Student: How does a small protein grip a surface where exposed tryptophans and isoleucines lie among charges of both signs? The target is the head completion nuclease from unclassified Caudoviricetes, and the design is an 84-residue minibinder.

Target sequence: MSEQNKNVAKGHNIKNLKPRKGGHFKQGYFDASDKYVGARPVIYRSGLELKVFNLFERSPGIKHWSSEPDFIVIKYMYGGKLRQYNVDVYAEYHNGVKEIIEIKPYAQTQQPEAHRYFGKEARYAKDVETYQRNIAKWEAAWKYANENNMRFKIITDMALKQFNI

Starting binder: MIKVKNLTFKKLLKLVKEVVKEDKILILESKEGIFKVTKEGVEFTPKDGSKIEKYKIISDDPNAILQILANFDLKDVNLILKDR

Structure prediction before any mutation:
Amino acid sequence: MSEQNKNVAKGHNIKNLKPRKGGHFKQGYFDASDKYVGARPVIYRSGLELKVFNLFERSPGIKHWSSEPDFIVIKYMYGGKLRQYNVDVYAEYHNGVKEIIEIKPYAQTQQPEAHRYFGKEARYAKDVETYQRNIAKWEAAWKYANENNMRFKIITDMALKQFNI
Amino acid sequence: MIKVKNLTFKKLLKLVKEVVKEDKILILESKEGIFKVTKEGVEFTPKDGSKIEKYKIISDDPNAILQILANFDLKDVNLILKDR
């Protein structure tokens, strides 16, 4: 137990212990430093996640960080059902600040506009549903962070360009 | 001026999107000080007399502004949204 527990992700979904191959998003193992606290192996699930992990490894203000932290569980109501949401990253700074972080492509943080979907009504309805679920998730994450003396942030590819990444 | 208790993520996001899309000015007054939010960034004037803090952004991404504001306690604020 002790030997395996140091290398196995602690979480609710054990099938996510390996990077997926052949998908739309780049995935792979990440060689994290002693800054990382949490389950190993560390897996990035997109190129955007990889950029954020590298940013945190190089940021002297970050004391500890975790990917897919199983100790942060957020419940939210959507569609009349209680649902569970796990954030992408937890970070703890040397100055005592704690953050929970959603990593999301900029386009997926934008409300879908019907005129851009002419002839694609089924895709529009799907994207509206995804967006509204994300808003519900993020509202719950914001509340969780405030209740636990943390900050909630969404990091996008556009925000990373601001830092030359 | 509008007094807001328990400022939600959804309301803050809506306000910040208006700042960026419509080139407006959002003023937030909290216990810690006064925030001037424009599409170019955030200027924080602390009430305790310490140095004014300026945070620039170089994109039209409302999430970059939210990332800056997330560093502060904005639960209870007075706010003004006005044209530039």
């Amino acid at each position: 137990m002790s030997e395996q527990n140091k290398n196995v992700a602690k979480g609710h979904n054990i099938k996510n212990l390996k990077p997926r191959k052949g998908g739309h998003f780049k995935q792979g193992y990440f060689d994290a430093s002693d800054k990382y606290v949490g389950a190993r192996p560390v897996i990035y699930r997109s190129g955007l996640e990889l950029k954020v992990f590298n940013l945190f490894e190089r940021s002297p203000g970050i004391k500890h960080w975790s990917s897919e932290p199983d100790f942060i569980v957020i419940k939210y109501m959507y569609g009349g059902k209680l649902r569970q949401y796990n954030v992408d990253v937890y970070a703890e700074y040397h100055n005592g600040v704690k953050e929970i972080i959603e990593i999301k492509p900029y386009a997926q943080t934008q409300q879908p506009e019907a005129h851009r979907y002419f002839g694609k009504e089924a895709r529009y309805a799907k994207d509206v549903e995804t967006y509204q679920r994300n808003i519900a998730k993020w509202e719950a994450a914001w509340k969780y962070a405030n209740e636990n003396n943390m900050r909630f942030k969404i990091i996008t590819d556009m925000a990373l360009k601001q830092f030359n990444i | 001026m509008i007094k807001v208790k328990n400022l939600t993520f959804k309301k803050l996001l809506k306000l910040v999107k208006e700042v960026v899309k419509e080139d407006k000015i959002l003023i937030l007054e909290s216990k810690e000080g006064i925030f001037k939010v424009t599409k170019e960034g955030v200027e924080f004037t602390p009430k305790d007399g310490s140095k004014i803090e300026k945070y620039k952004i170089i994109s039209d991404d409302p999430n970059a502004i939210l990332q800056i504001l997330a560093n502060f306690d904005l639960k209870d604020v007075n706010l003004i949204l006005k044209d530039r």

Tutor: It has to cover the greasy parts while finding partners for the polar ones. Every structure and effect on binding here is a computed guess, presumably a reasonable one, and none is a measurement. In what follows, residues numbered 99 or higher are the target's, and the rest are the binder's.

Student: The first change is F9I, in helix 1. F9 rests against the target's W138, E139, W142, F152 and I154. What happens?

Tutor: Computed binding goes down, so the starting design remains the incumbent, the best so far. The variant has no reliable placement. Isoleucine is hydrophobic too, but probably cannot cover this patch as a broad ring does.

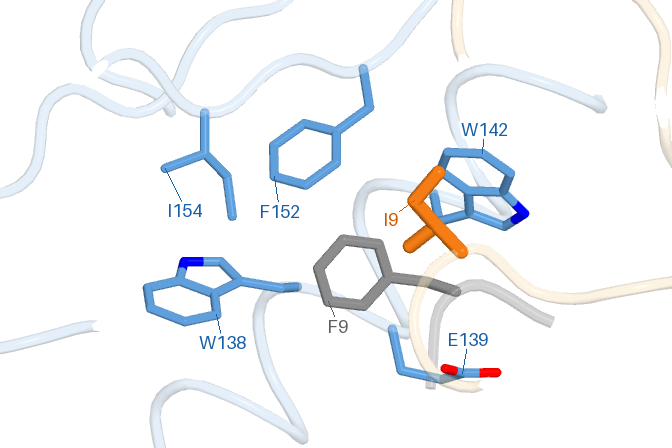
F9I overlaid on the earlier pose near W138, E139, W142, F152 and I154, with the old side chain gray, the new one orange and target residues blue. Here and below, any dashes link polar atoms that lie close in one sampled model; the text follows the consensus of the predictions, so the two can differ.

Student: What about A64S, in helix 2, where alanine grazes Q162?

Tutor: It is predicted to improve binding and becomes the incumbent. Serine hydrogen bonds to Q162, so the added hydroxyl seems to make use of a polar neighbor with little extra bulk.

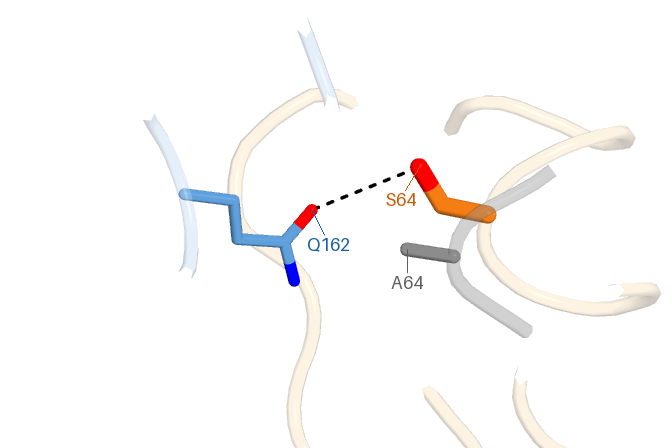
A64S beside the target's Q162.

Student: Loop residue D61 lies against Y106 and hydrogen bonds to it. How does D61K fare?

Tutor: It is expected to be a much weaker binder and is dropped. No convincing complex emerges, perhaps because this arrangement relies on aspartate accepting that hydrogen bond, which lysine's side chain cannot do.

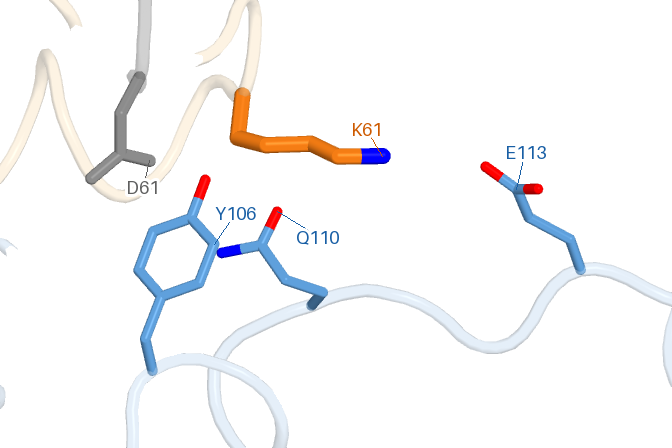
D61K with the target's Y106, Q110 and E113.

Student: In helix 2, Q67 brushes K153, I154, I155 and A159, while N71 hydrogen bonds to K153. What does Q67L/N71S do?

Tutor: It underperforms badly in silico. There is no trustworthy pose to inspect, and this round alone cannot divide the blame.

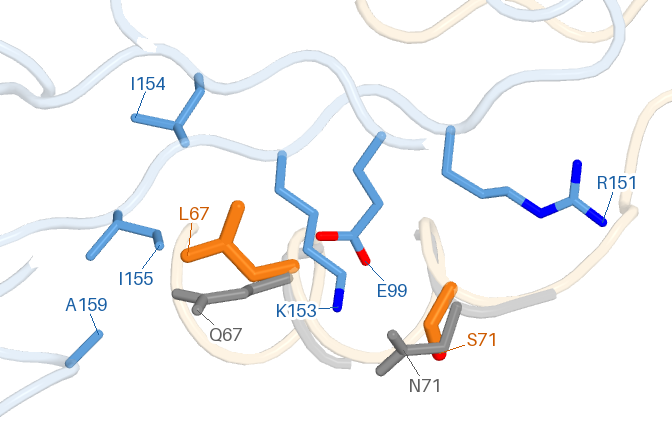
Q67L/N71S on the earlier pose, near the target's R151, K153, I154 and A159.

Student: And N71S alone, changing just that partner of K153?

Tutor: Computed binding falls steeply, again without a settled pose. Serine is shorter than asparagine and may not reach K153.

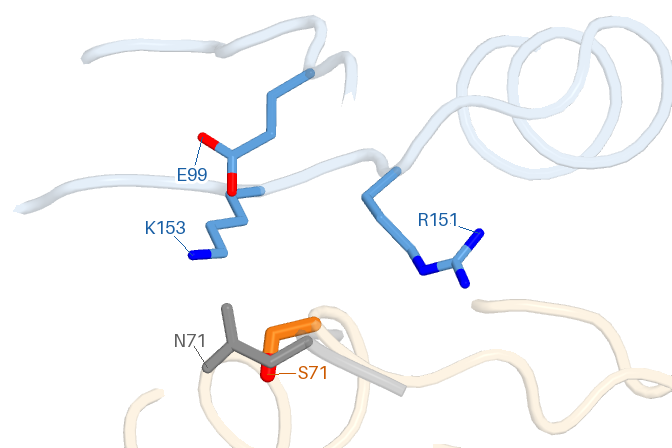
N71S on the earlier pose, with the target's E99, R151 and K153.

Student: Suppose D61K/N71S changes the partners of Y106 and K153 together?

Tutor: The pair is predicted to impair binding, so the incumbent stays. The binder shifts, leaving S71 skimming R151 and F152 and putting K61 near R116, where like charges probably repel. N63 and Q67 gain hydrogen bonds to Y131 and T109 respectively, but L7 loses its backbone bond to W142 and F9 leaves I154.

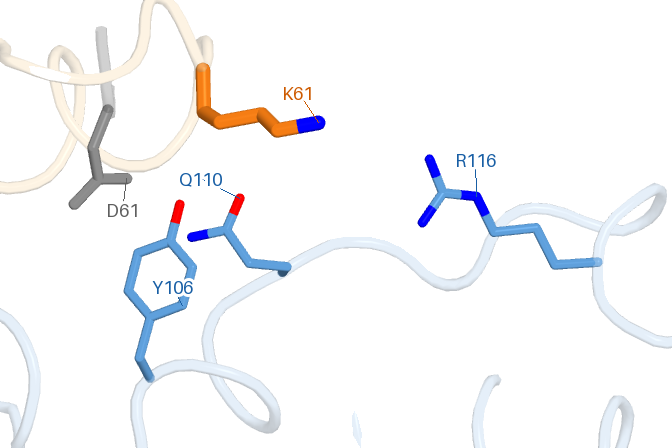
D61K with the target's Y106, Q110 and R116.

Student: D61K/I65L/N71S adds a change at I65, a helix 2 residue with no lasting target contact. What is the result?

Tutor: It also underperforms the incumbent in silico. In a shifted pose, K61 forms a salt bridge with E113 but stays near R116. R151 gains a backbone hydrogen bond with S71 and a salt bridge with E32. These gains apparently fail to offset lost contacts at L7 and F9, and L65 still finds no steady partner.

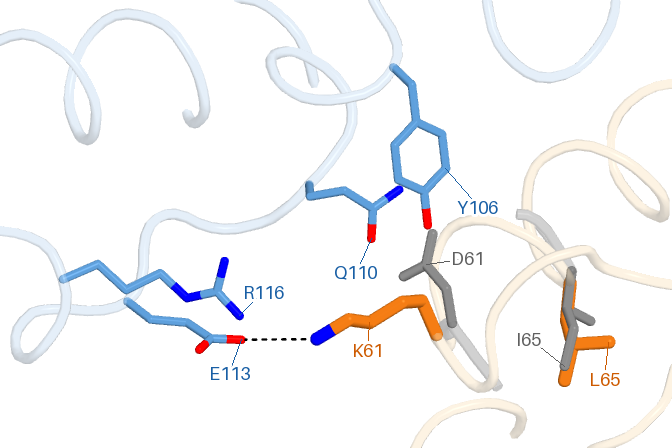
D61K/I65L near the target's Y106, Q110, E113 and R116, with the old binder overlaid on the new pose.

Student: What of Q67L alone, where glutamine lightly touches the stretch around I154?

Tutor: Computed binding drops sharply, and the binder cannot be placed with confidence. Leucine may suit this spot poorly while D61 and N71 remain, though no contacts show why.

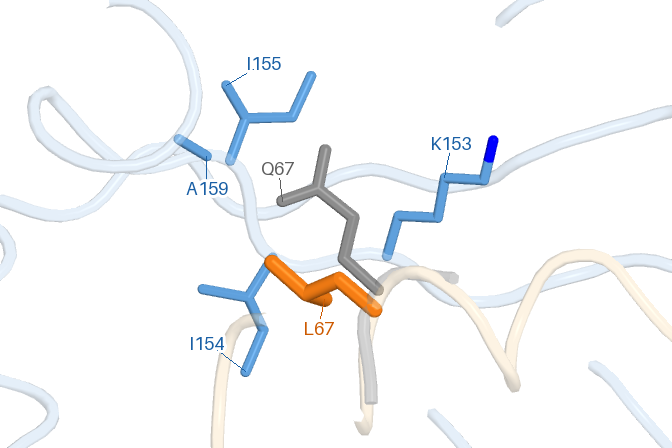
Q67L on the earlier pose, beside the target's K153, I154, I155 and A159.

Student: Loop residue L7 makes a backbone hydrogen bond to W142. How about L7F?

Tutor: It is expected to be a weaker binder. The bond disappears and phenylalanine only grazes W142 and N146, although Q67 now leans on I154. The larger ring may nudge the backbone out of position.

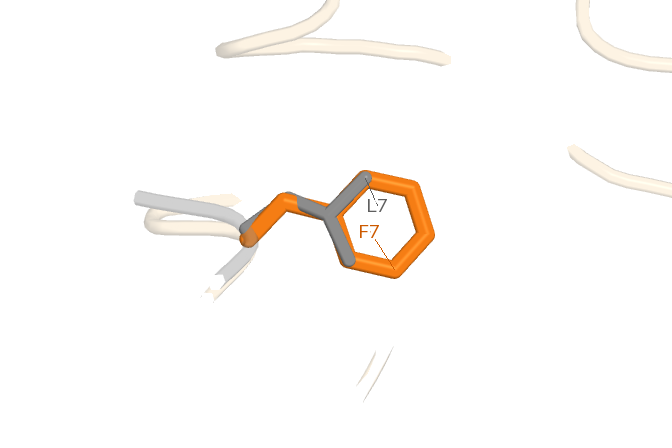
L7F in close-up, with no target residue near enough to draw.

Student: In the loops, T8 brushes E139 and W142, and S59 brushes M158. In helix 2, A70 sits against K153. What does T8K/S59M/A70D give?

Tutor: It is predicted to impair binding severely, with no dependable pose. Added bulk or altered charge could be responsible, but the three changes cannot be separated.

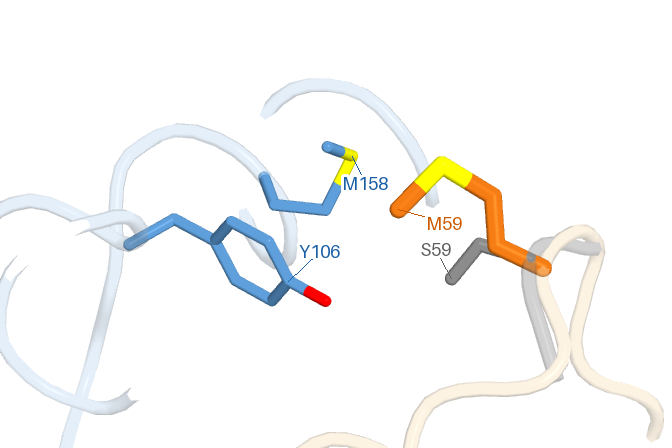
S59M on the earlier pose, near the target's Y106 and M158.

Student: And K11N/N71S? K11, in helix 1, has no regular target contact, and N71 holds K153.

Tutor: Computed binding goes far down, and the placement is uncertain. N71S alone behaves similarly, so losing the K153 bond may be explanation enough.

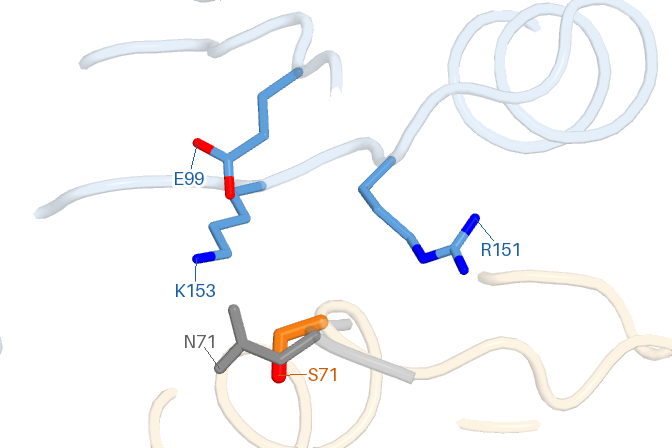
N71S overlaid on the earlier pose beside the target's E99, R151 and K153.

Student: D61K/Q67L/N71S changes the residues that bond to Y106, brush I154 and bond to K153. How does it compare?

Tutor: It outperforms the incumbent in silico, and all three changes join A64S. The binder shifts, and L67 nestles against T109 and I154. K61 pairs with E113, though R116 is close, and S71 skims R151 and F152. E32 pairs with R151, N63 bonds to Y131 and S64 to Y106. Meanwhile L7 loses its bond to W142, K17 loses its bond to Y131, and F9 leaves I154.

Student: How, when each change alone is predicted to hurt?

Tutor: D61K/N71S differs only at position 67 and underperforms, so leucine makes the difference in this setting. Plausibly the other two changes favor a shifted pose in which it finds a nonpolar surface to cover.

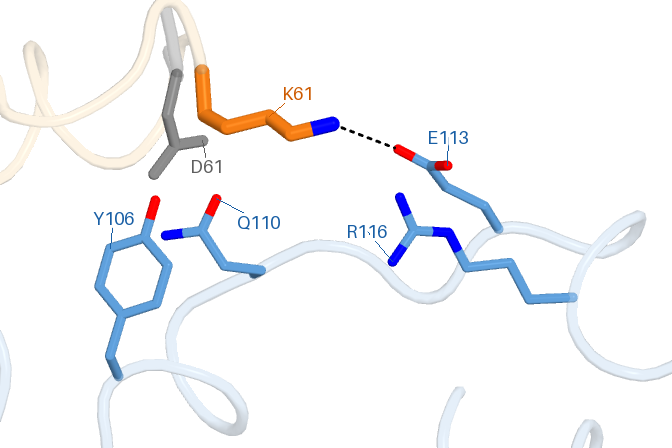
D61K near the target's Y106, Q110, E113 and R116, with the old binder superimposed on the new pose.

Student: N63, in helix 2, now touches Q110 and hydrogen bonds to Y131 and the T109 backbone. L67 covers T109 and I154, and loop residue D73 meets N146. What about N63K/L67Q/D73S?

Tutor: That is expected to be a far weaker binder, and it lacks a credible pose. Removing the leucine probably contributes, as may losing N63's bonds, but this round isolates neither.

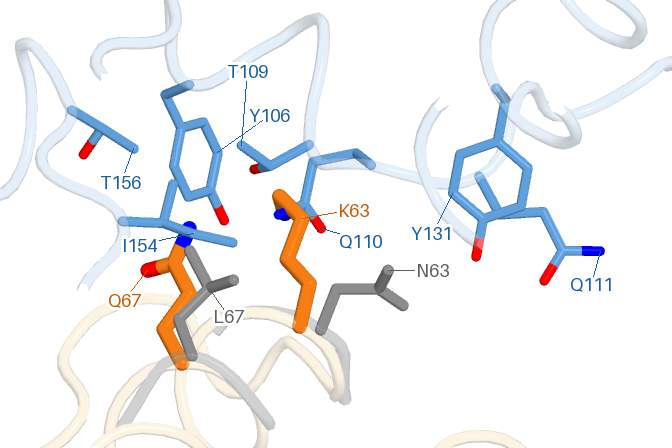
N63K/L67Q on the earlier pose, with target residues including T109, Q110, Y131 and I154.

Student: K17, in helix 1, hydrogen bonds to Q111, while strand residue I80 has no stable target contact. What follows from K17E/I80K?

Tutor: Computed binding goes up, and both changes are kept. E17 only brushes Q111, and K80 has no steady partner. Elsewhere, E139 gains a hydrogen bond from T8 and a salt bridge from K10, and I58 settles against Y106. K61 is no longer close to R116, while S64 loses its bond to Y106. The benefit looks indirect and cannot be assigned to either change.

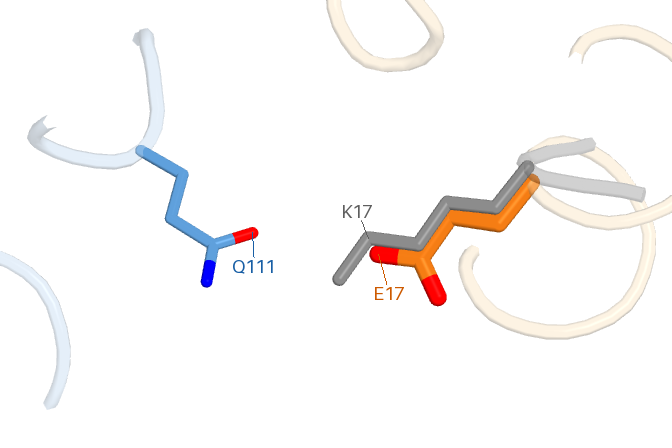
K17E beside the target's Q111.

Student: F9 now lies against W138, E139 and W142. How does F9N do?

Tutor: It underperforms heavily in silico, with no clear bound position. A small polar amide is probably a poor cover for tryptophans. Together with F9I, this suggests that the patch favors a large aromatic side chain.

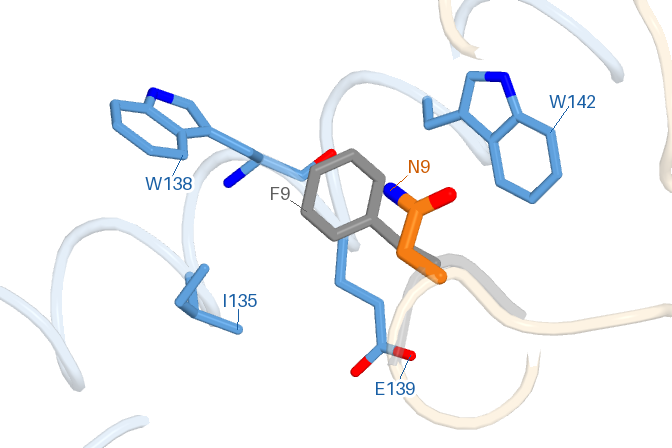
F9N on the earlier pose, among the target's I135, W138, E139 and W142.

Student: In the loops, L7 grazes W142, I58 contacts Y106 and M158, and S59 hydrogen bonds to Y106. What does L7K/I58L/S59A do?

Tutor: It is predicted to impair binding greatly, and no reliable complex appears. Alanine lacks serine's hydroxyl and leucine branches differently from isoleucine, so the fit around Y106 may suffer, but L7K could matter too.

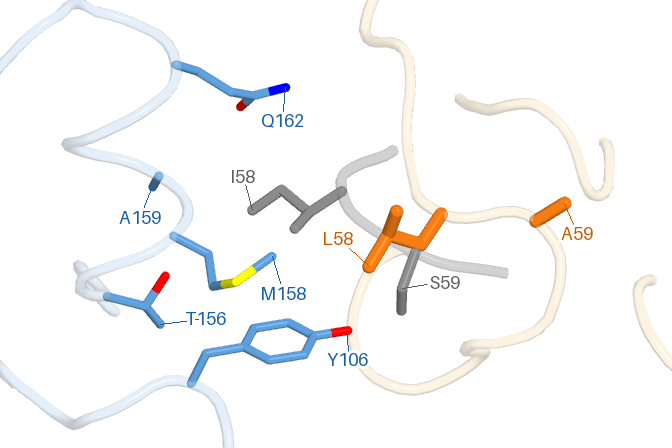
I58L/S59A on the earlier pose, with target residues including Y106, M158 and Q162.

Student: And E32G/K61D/D73E, also in loops? E32 forms a salt bridge with R151, K61 forms one with E113, and D73 touches N146.

Tutor: Computed binding plunges, leaving the pose unresolved. Neither salt bridge can survive these changes, and aspartate might repel E113, though each change's share is unknown.

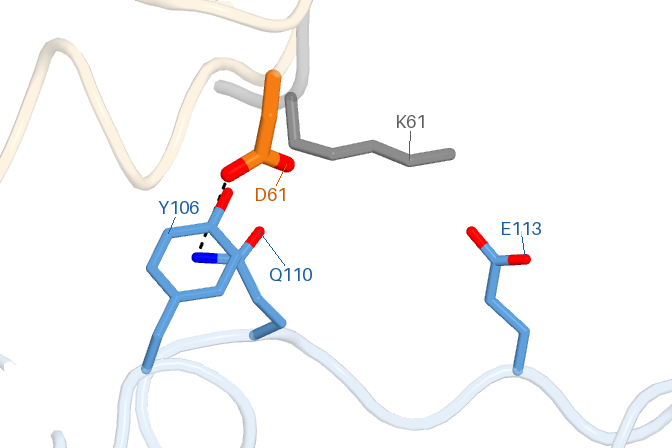
K61D with the target's Y106, Q110 and E113.

Student: Loop residue K75 rests on N146. What happens with K75F?

Tutor: It is expected to be a much weaker binder, so the incumbent stands. Phenylalanine contacts W142, K143 and N146, but T8 loses its bond to E139, and K10 no longer lies against I135 and E139. The ring may gain its contacts at the expense of those around the start of helix 1.

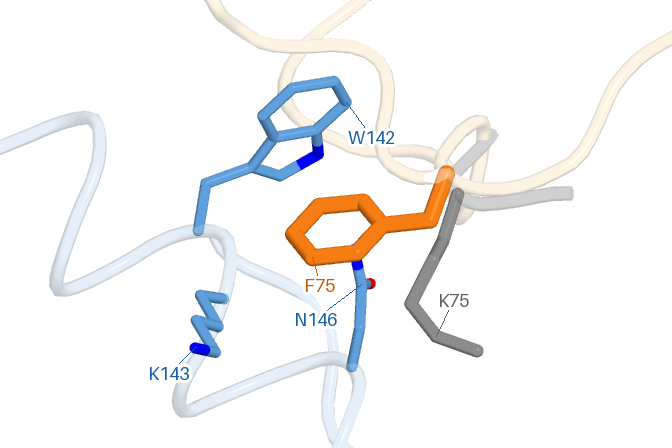
K75F with the target's W142, K143 and N146.

Student: Which design comes out best overall?

Tutor: The one carrying K17E/D61K/A64S/Q67L/N71S/I80K. It far outperforms the start in silico, and its interface is predicted with confidence.

Final binder: MIKVKNLTFKKLLKLVEEVVKEDKILILESKEGIFKVTKEGVEFTPKDGSKIEKYKIISDKPNSILLILASFDLKDVNLKLKDR

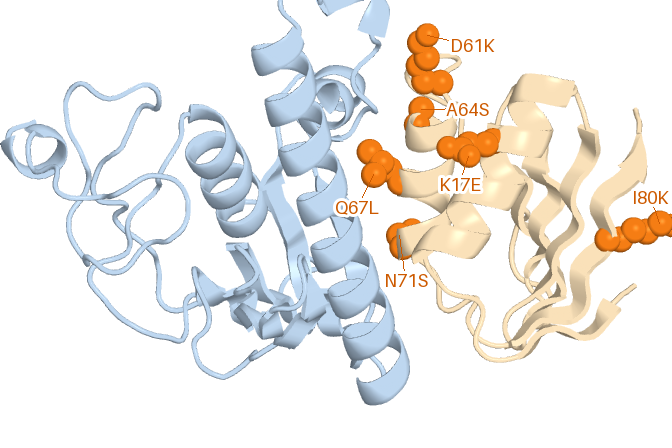
The whole final complex, with the target pale blue, the binder pale orange and side chains that differ from the start as orange spheres.

Student: So what does this target want from a binder?

Tutor: The predictions favor two nonpolar anchors: an aromatic ring at binder position 9 against W138 and W142, and leucine at 67 against T109 and I154, provided K61 and S71 accompany it. Around these they favor complementary charges, with K10 facing E139, E32 facing R151 and K61 facing E113. Hydrogen bonds run from T8 to E139, S59 to Y106, and N63 to T109 and Y131, while I58 covers Y106 and M158. Most of those surrounding contacts are not tested singly.

The predictions disfavor a smaller or polar residue at 9, phenylalanine at 7 or 75, and combinations that strip away the polar partners. They also favor treating positions 61, 67 and 71 as a unit, since changes that each lower computed binding raise it when all three come together.